# Exploring a nanobody interface by side-chain replacement

The target was a bacterial integron-associated effector binding protein domain-containing protein.

Target sequence: MEKEVYILASVRTNNFTDDALQDKIRAVWHTAREKNDGGMLYGIYHDYESDYRGDYTLSVATTSPISDDVIALPQATYTTYITSAPHIFDTWESIWQRESEGSINRAYTIDFERYLEDGRVEIFVAFK

Starting nanobody, numbered sequentially along the chain: EVQLVESGGGLVQAGGSLRLSCVASGITIENLRMAWYRQPPGNERDWVATIFRSLLLYADSVKGRFTVSRDNAKNTLYLQMNSLEPEDTATYYCWDFDNRIWGQGTLVTVSS

Folding the sequences together gives this model.
Amino acid sequence: MEKEVYILASVRTNNFTDDALQDKIRAVWHTAREKNDGGMLYGIYHDYESDYRGDYTLSVATTSPISDDVIALPQATYTTYITSAPHIFDTWESIWQRESEGSINRAYTIDFERYLEDGRVEIFVAFK
Amino acid sequence: EVQLVESGGGLVQAGGSLRLSCVASGITIENLRMAWYRQPPGNERDWVATIFRSLLLYADSVKGRFTVSRDNAKNTLYLQMNSLEPEDTATYYCWDFDNRIWGQGTLVTVSS
């Protein structure tokens, strides 16, 4: 797993209050995919306003050093979820549900998704 | 075909109450992220409230006065508006985050 990745595009949004959410997500991924030159793609969630209900920044990054905008992935304790592209949102909804029930205690530092060549997506959620 | 249809708007005096309905067809709203927005005359559309399963979120300007809810059997989203103020005057829209669909809106006018 890489210690650093290179940001290609970023967007600020909110999963529950921003009616432009899906347009923003589509646009940031589109921009990143056009810039990427074959590196592995990451979706990086950072600069949380609060918890899952608040504003956050999504940065789409690559393992290829083609950007001057570098982000370090923290050496934190992560819970890892294995999913696929069609099921990413369902996985996040499950995480939010368990969080609301008190079953997990998220750090809200940096969380990220790794998009593997075989179609799997690994979601890394930082906990306290 | 997916449609959202708001109703229940009208003229109400300040301090009064009104309940808006948003009836969905072509989709089942039970587990969707659904929201109410409002557009005051001559202004941009503002977020009011969101419901997602058991999660309820409200804009600061309506907290304690408005309640969003859902009746899954009727496939209907509600907005209960109490202690209405003239600044609540707006066209109210329901929004489906998942399908990216707006209703046509229902006008609420709060007179002083």

All structures and binding effects described here were predicted by computation, and none was measured.

## Trial 1

The binder received L55->D in CDR2, with W95->F and F97->W in CDR3. L55 had touched target F16 and R53, W95 target D19, and F97 the target's F16–D18 loop and Q22. Predicted binding was far weaker than for the starting design. D55 formed a salt bridge with target R53 and W97 reached target L21, but F95 lost D19 and the backbone hydrogen bond to Q22 disappeared. The CDR3 losses may have outweighed the gains.

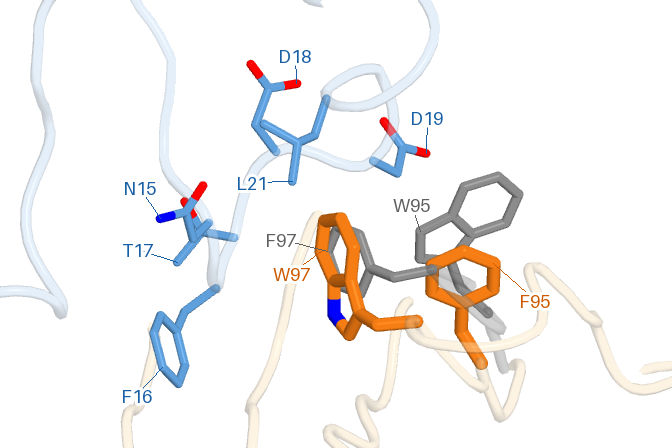
F97->W and W95->F beside target N15–D19 and L21, with old side chains gray, new ones orange and target residues blue. The close-ups each come from a single predicted structure, whose polar contacts are dashed; the text counts only contacts that most of the models share.

## Trial 2

R100->K replaced a CDR3 arginine that lay against target Q22 and paired with D23, near the positive R26. In the model, this variant engaged the target far less strongly than the starting design. It could not be placed reliably, which suggested that positive charge alone did not substitute for arginine's broad guanidinium group.

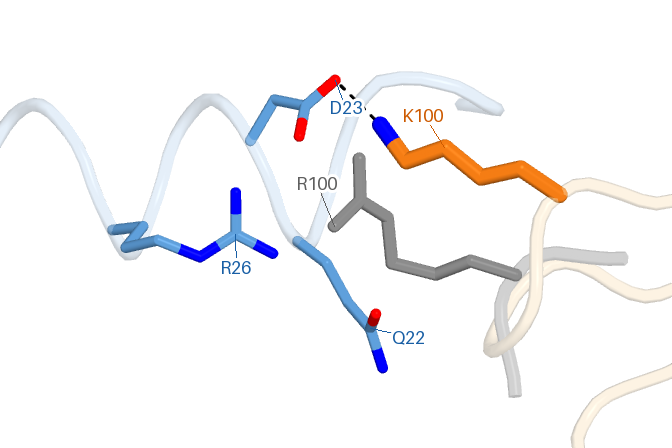
R100->K beside target Q22, D23 and R26.

## Trial 3

F97->Y and R100->K altered residues facing the target's F16–D18 loop and its helix at Q22 and D23. Computationally, the pair compared very unfavorably with the starting design. No dependable binding geometry emerged, and the lysine, already costly alone, was the likelier cause.

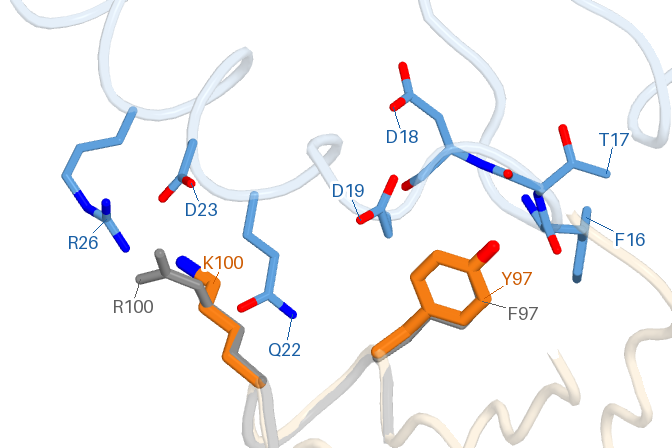
F97->Y and R100->K overlaid on the earlier pose, near target F16–D19, Q22 and D23.

## Trial 4

L55->R put a positive charge where leucine had rested against target F16 and R53. This variant was expected to bind far more weakly than the starting design. Its position was uncertain, but repulsion from target R53 was a plausible contributor.

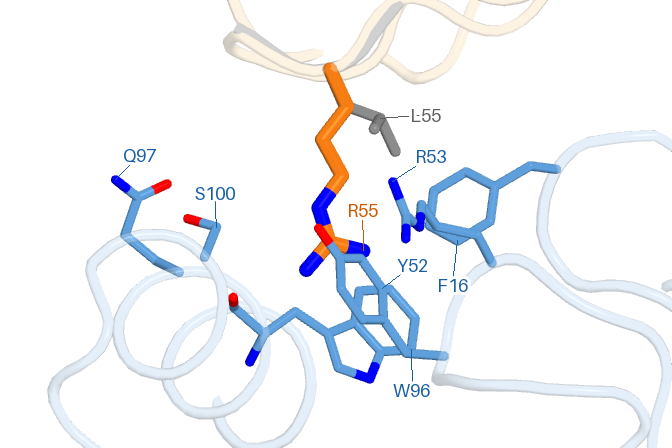
L55->R overlaid on the earlier pose, near target F16, Y52 and R53.

## Trial 5

F97->Y and D98->K changed neighbors in CDR3. F97 had lain along target F16–D18, while D98 only grazed target Q22. The modelled variant engaged the target more strongly than the starting design and became the best design so far, carrying both replacements forward.

Y97 hydrogen-bonded to the backbone of target F16, T17 and D18, whereas K98 found no lasting partner. The added hydroxyl may have helped, as may the charge reversal near an acidic surface, but the two effects were not separated.

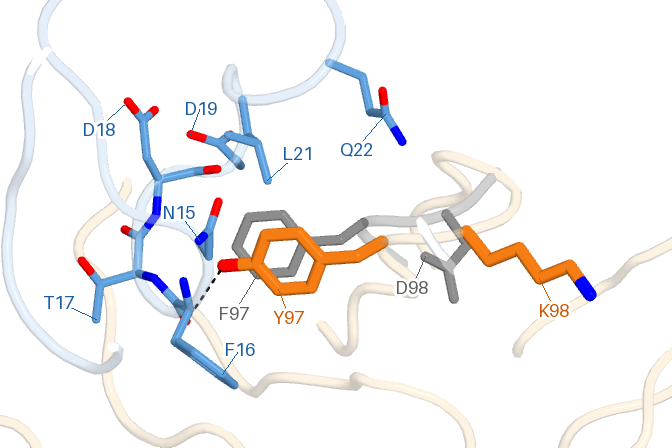
F97->Y and D98->K beside target N15–D19 and Q22.

## Trial 6

F52->S removed a CDR2 ring that had nestled against target F16, E93 and W96. Computed binding compared very unfavorably with the best design so far. The complex was poorly defined, probably because a small, polar serine could not cover the target's aromatic surface.

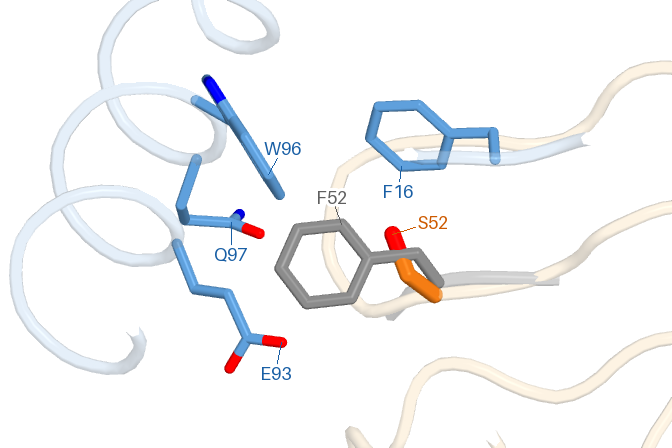
F52->S overlaid on the earlier pose, near target F16, E93 and W96.

## Trial 7

L55->Y enlarged a residue then touching target F16, Y52 and R53. The prediction was for much weaker binding than the best design so far. With no trustworthy placement, contacts could not explain this, though the rigid ring may have been too bulky.

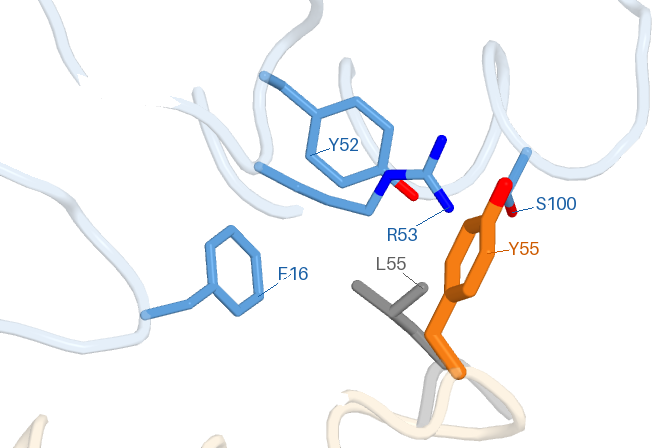
L55->Y beside target F16, Y52 and R53.

## Trial 8

R33->K replaced a CDR1 arginine that hydrogen-bonded to the target's N15 backbone, lay against F16 and W96, and paired with E93. The modelled variant engaged the target far less strongly than the best design so far. It had no convincing pose; presumably lysine could not reproduce arginine's combination of flat packing and multidirectional hydrogen bonding.

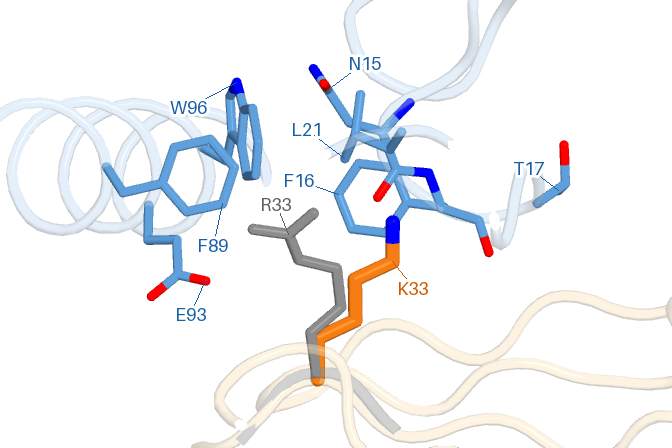
R33->K overlaid on the earlier pose, near target N15, F16, E93 and W96.

## Trial 9

L57->Q came with R100->Y. L57, in CDR2, had touched target F16 and R53, and R100 target Q22 and D23. Computationally, this binder fared far worse than the best design so far. Its geometry remained unresolved, and either a more polar residue beside F16 or the removal of D23's charged partner could have been responsible.

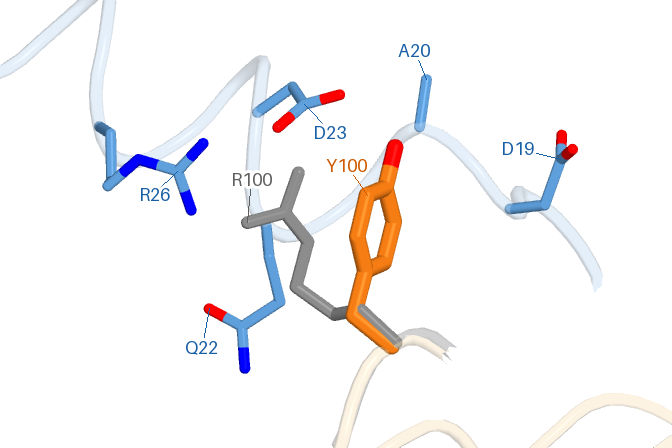
R100->Y overlaid on the earlier pose, near target Q22, D23 and R26.

## Trial 10

L55->D, this time alone, replaced the leucine against target F16, Y52 and R53. The variant was predicted to bind more strongly than the best design so far, and the replacement was kept.

D55 hydrogen-bonded to target Y52 and formed a salt bridge with target R53. A short acid apparently suited this polar spot better than leucine, arginine or tyrosine. In trial 1, the accompanying replacements had probably masked its benefit.

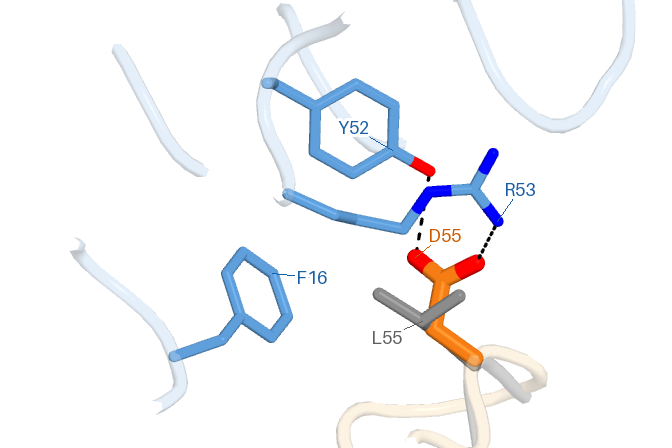
L55->D beside target F16, Y52 and R53.

## Trial 11

R33->L, R53->L and R100->N removed three binder arginines. These had contacted, respectively, target N15, F16, E93 and W96; target Q97; and target Q22 and D23. Modelled engagement was far weaker than for the best design so far. Each new residue retained some packing, but the salt bridges to E93 and D23 and the hydrogen bonds to N15 and Q97 vanished, which together probably explained the decline.

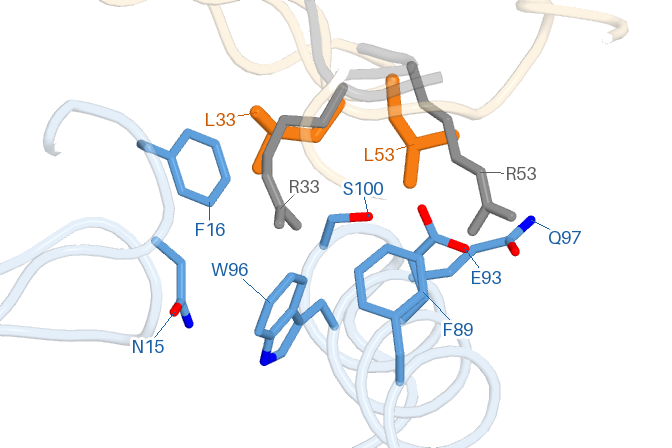
Binder R33->L and R53->L beside target N15, F16, E93 and Q97.

## Trial 12

N31->Y and L32->S in CDR1 accompanied F52->W. The first two positions had no persistent target contact, while F52 touched target F16 and E93. Computationally, this binder compared favorably with the best design so far, and all three replacements were carried forward.

W52 spread across target F16, Y52, E93, W96 and Q97, while Y31 and S32 remained without stable partners. The larger indole was the likeliest source of the gain, although it was not tested alone.

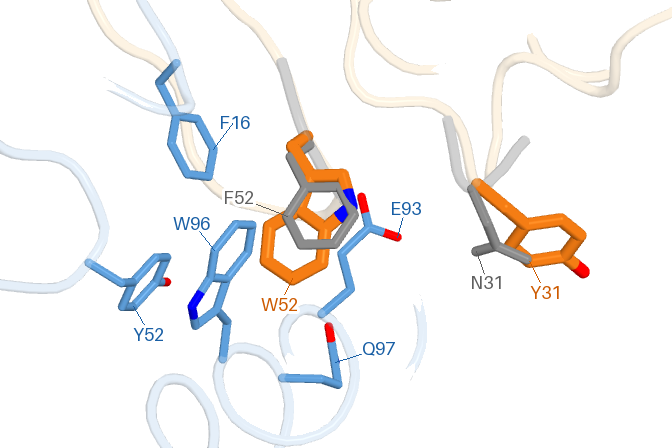
F52->W and N31->Y shown with target F16, Y52, E93, W96 and Q97.

## Trial 13

D55->Y and Y97->K replaced the acid bonded to target Y52 and R53 and the ring bonded to the target's F16 and T17 backbone. Binding was expected to be far weaker than for the best design so far. No reliable arrangement was found. Tyrosine at 55 had already fared badly and here also removed a salt bridge, so the lysine's share was unclear.

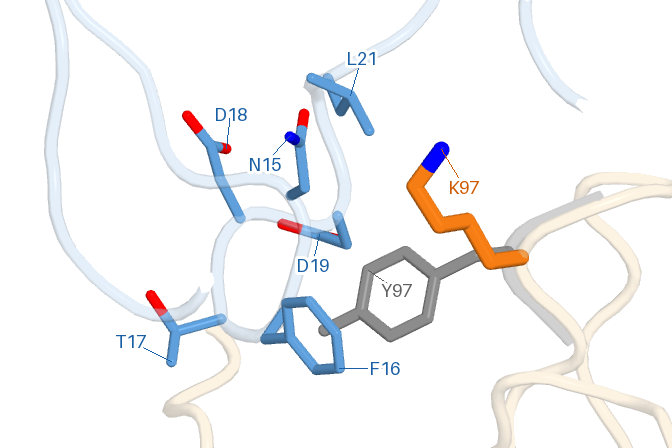
Y97->K overlaid on the earlier pose, near target N15–D19 and L21.

## Trial 14

Y97->N shortened the residue that touched target F16 and hydrogen-bonded to the F16 and T17 backbone. The modelled variant engaged the target about as strongly as the best design so far, which kept Y97. N97 retained only the bond from its own backbone to target Q22. The tyrosine's side-chain contacts thus appeared dispensable here, a caution against crediting them for trial 5.

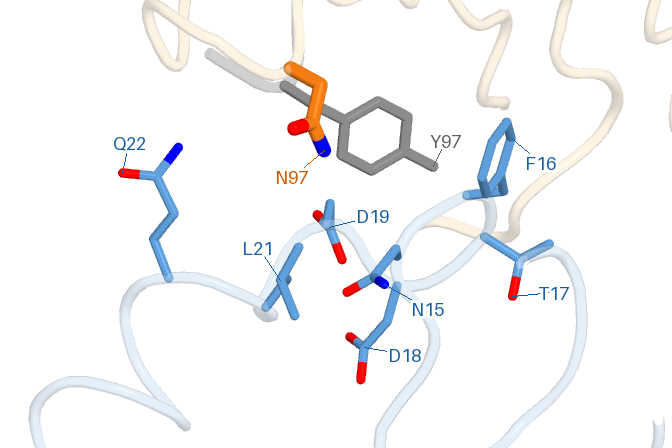
Y97->N beside target F16, T17 and Q22.

## Trial 15

L57->F was paired with K98->H. L57 had touched target F16 and R53, while K98 by now had a salt bridge to target D90 and a backbone hydrogen bond to target Q22. Computed binding compared very unfavorably with the best design so far. F57 kept the same neighbors, but H98 lost both bonds and merely brushed D90. That loss may have mattered, though a poorly fitting F57 could not be excluded.

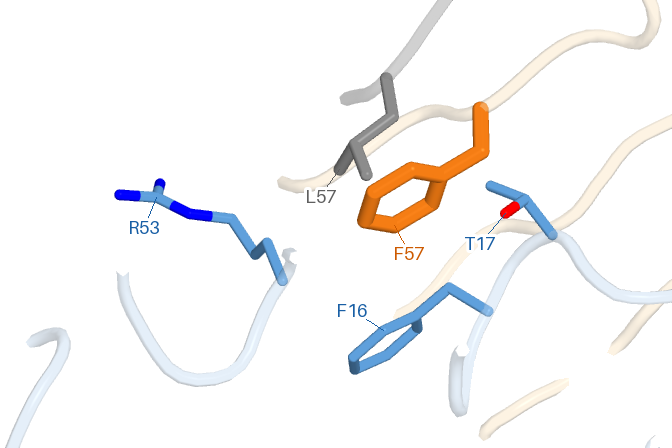
L57->F beside target F16, T17 and R53.

## Trial 16

Binder R53->G and Y97->I replaced residues hydrogen-bonded to target Q97 and to the target's F16 and T17 backbone. Predicted binding was weaker than for the best design so far. G53 lost contact, while I97 still touched F16 without the side-chain hydrogen bonds. Since N97 had managed without those bonds, suspicion fell more on the lost arginine or glycine's flexibility.

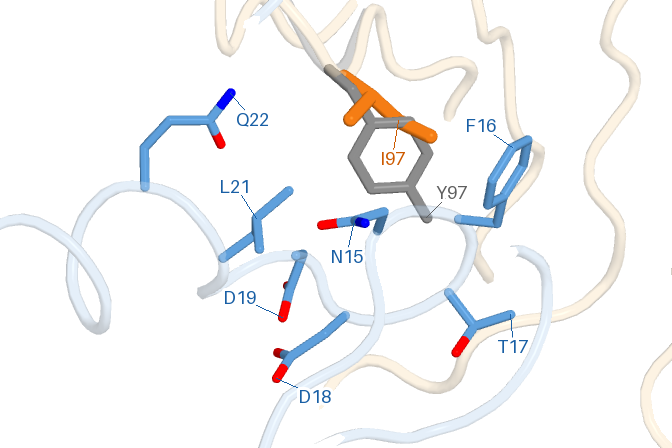
Y97->I beside target F16, T17 and Q22.

## Trial 17

W52->L, L56->T and Y97->W came together. W52 had covered the patch around target F16 and W96, L56 had no regular partner, and Y97 met target F16 and T17. In the model, the variant engaged the target far less strongly than the best design so far. W97 spread along the target loop, but L52 lost target Y52, E93 and Q97. Reduced coverage at 52, excess bulk at 97, or both may have been responsible.

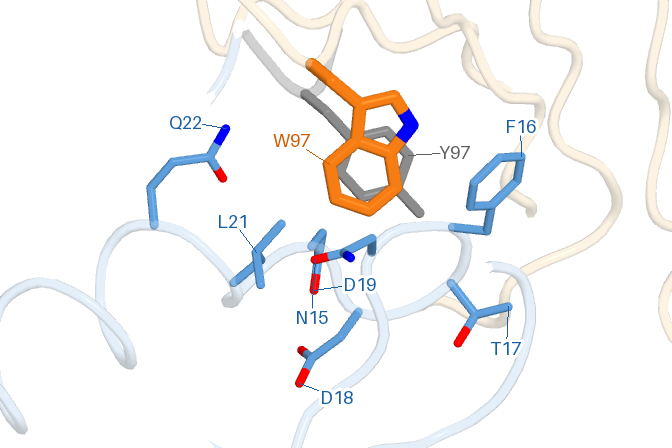
Y97->W beside target F16–D19, L21 and Q22.

## Trial 18

Binder R53->Q and L57->E changed the arginine bonded to target Q97 and the leucine against target F16 and R53. Computationally, this binder fared far worse than the best design so far. Q53 still touched Q97 but lost the hydrogen bond, and E57 gained a salt bridge to target R53 but left F16. The new charge pair apparently could not repay those losses.

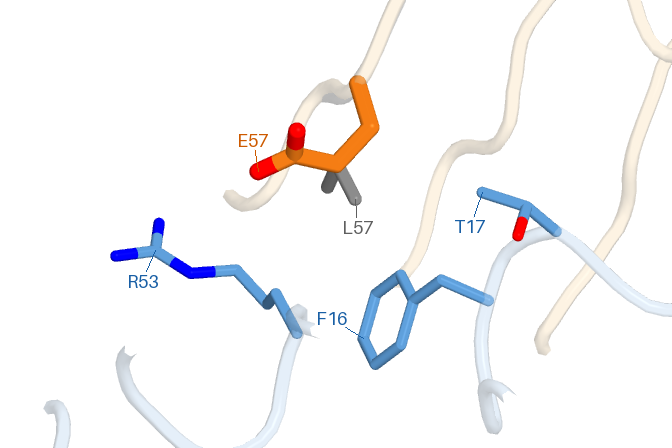
L57->E beside target F16, T17 and R53.

## What the predictions favored

The best design overall came from trial 12 and carried N31->Y, L32->S, F52->W, L55->D, F97->Y and D98->K. It had a confidently modelled interface and was predicted to bind far better than the starting nanobody.

Final sequence: EVQLVESGGGLVQAGGSLRLSCVASGITIEYSRMAWYRQPPGNERDWVATIWRSDLLYADSVKGRFTVSRDNAKNTLYLQMNSLEPEDTATYYCWDYKNRIWGQGTLVTVSS

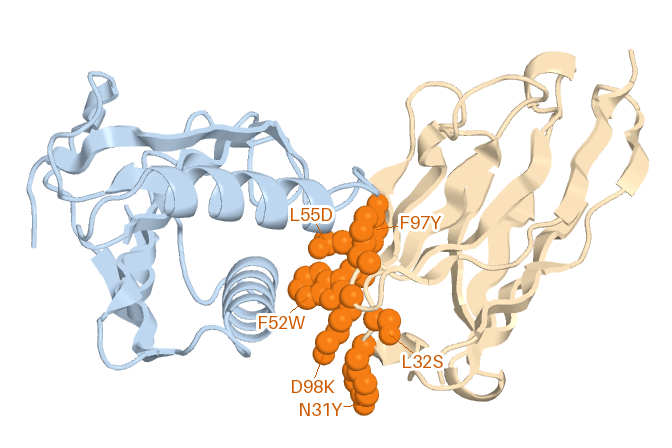
The whole final complex, with the target pale blue, the binder pale orange and side chains that differ from the start as orange spheres.

The predictions favored surrounding target F16 with packing contacts and matching the charges nearby. On the binder, that meant a large aromatic at 52, aspartate at 55 facing target Y52 and R53, and arginines at 33 and 100 for target E93 and D23. Leucine at 57, arginine at 53 and lysine at 98 also seemed preferred, though only on evidence from combined replacements. Position 97 accepted tyrosine or asparagine. Binder Y37, W47, T50, W95 and W102 held the target's F16–D19 loop, but none was varied alone.

The predictions argued against lysine at 33 or 100, serine at 52, and arginine or tyrosine at 55, and more tentatively against polar residues at 57 or tryptophan at 97.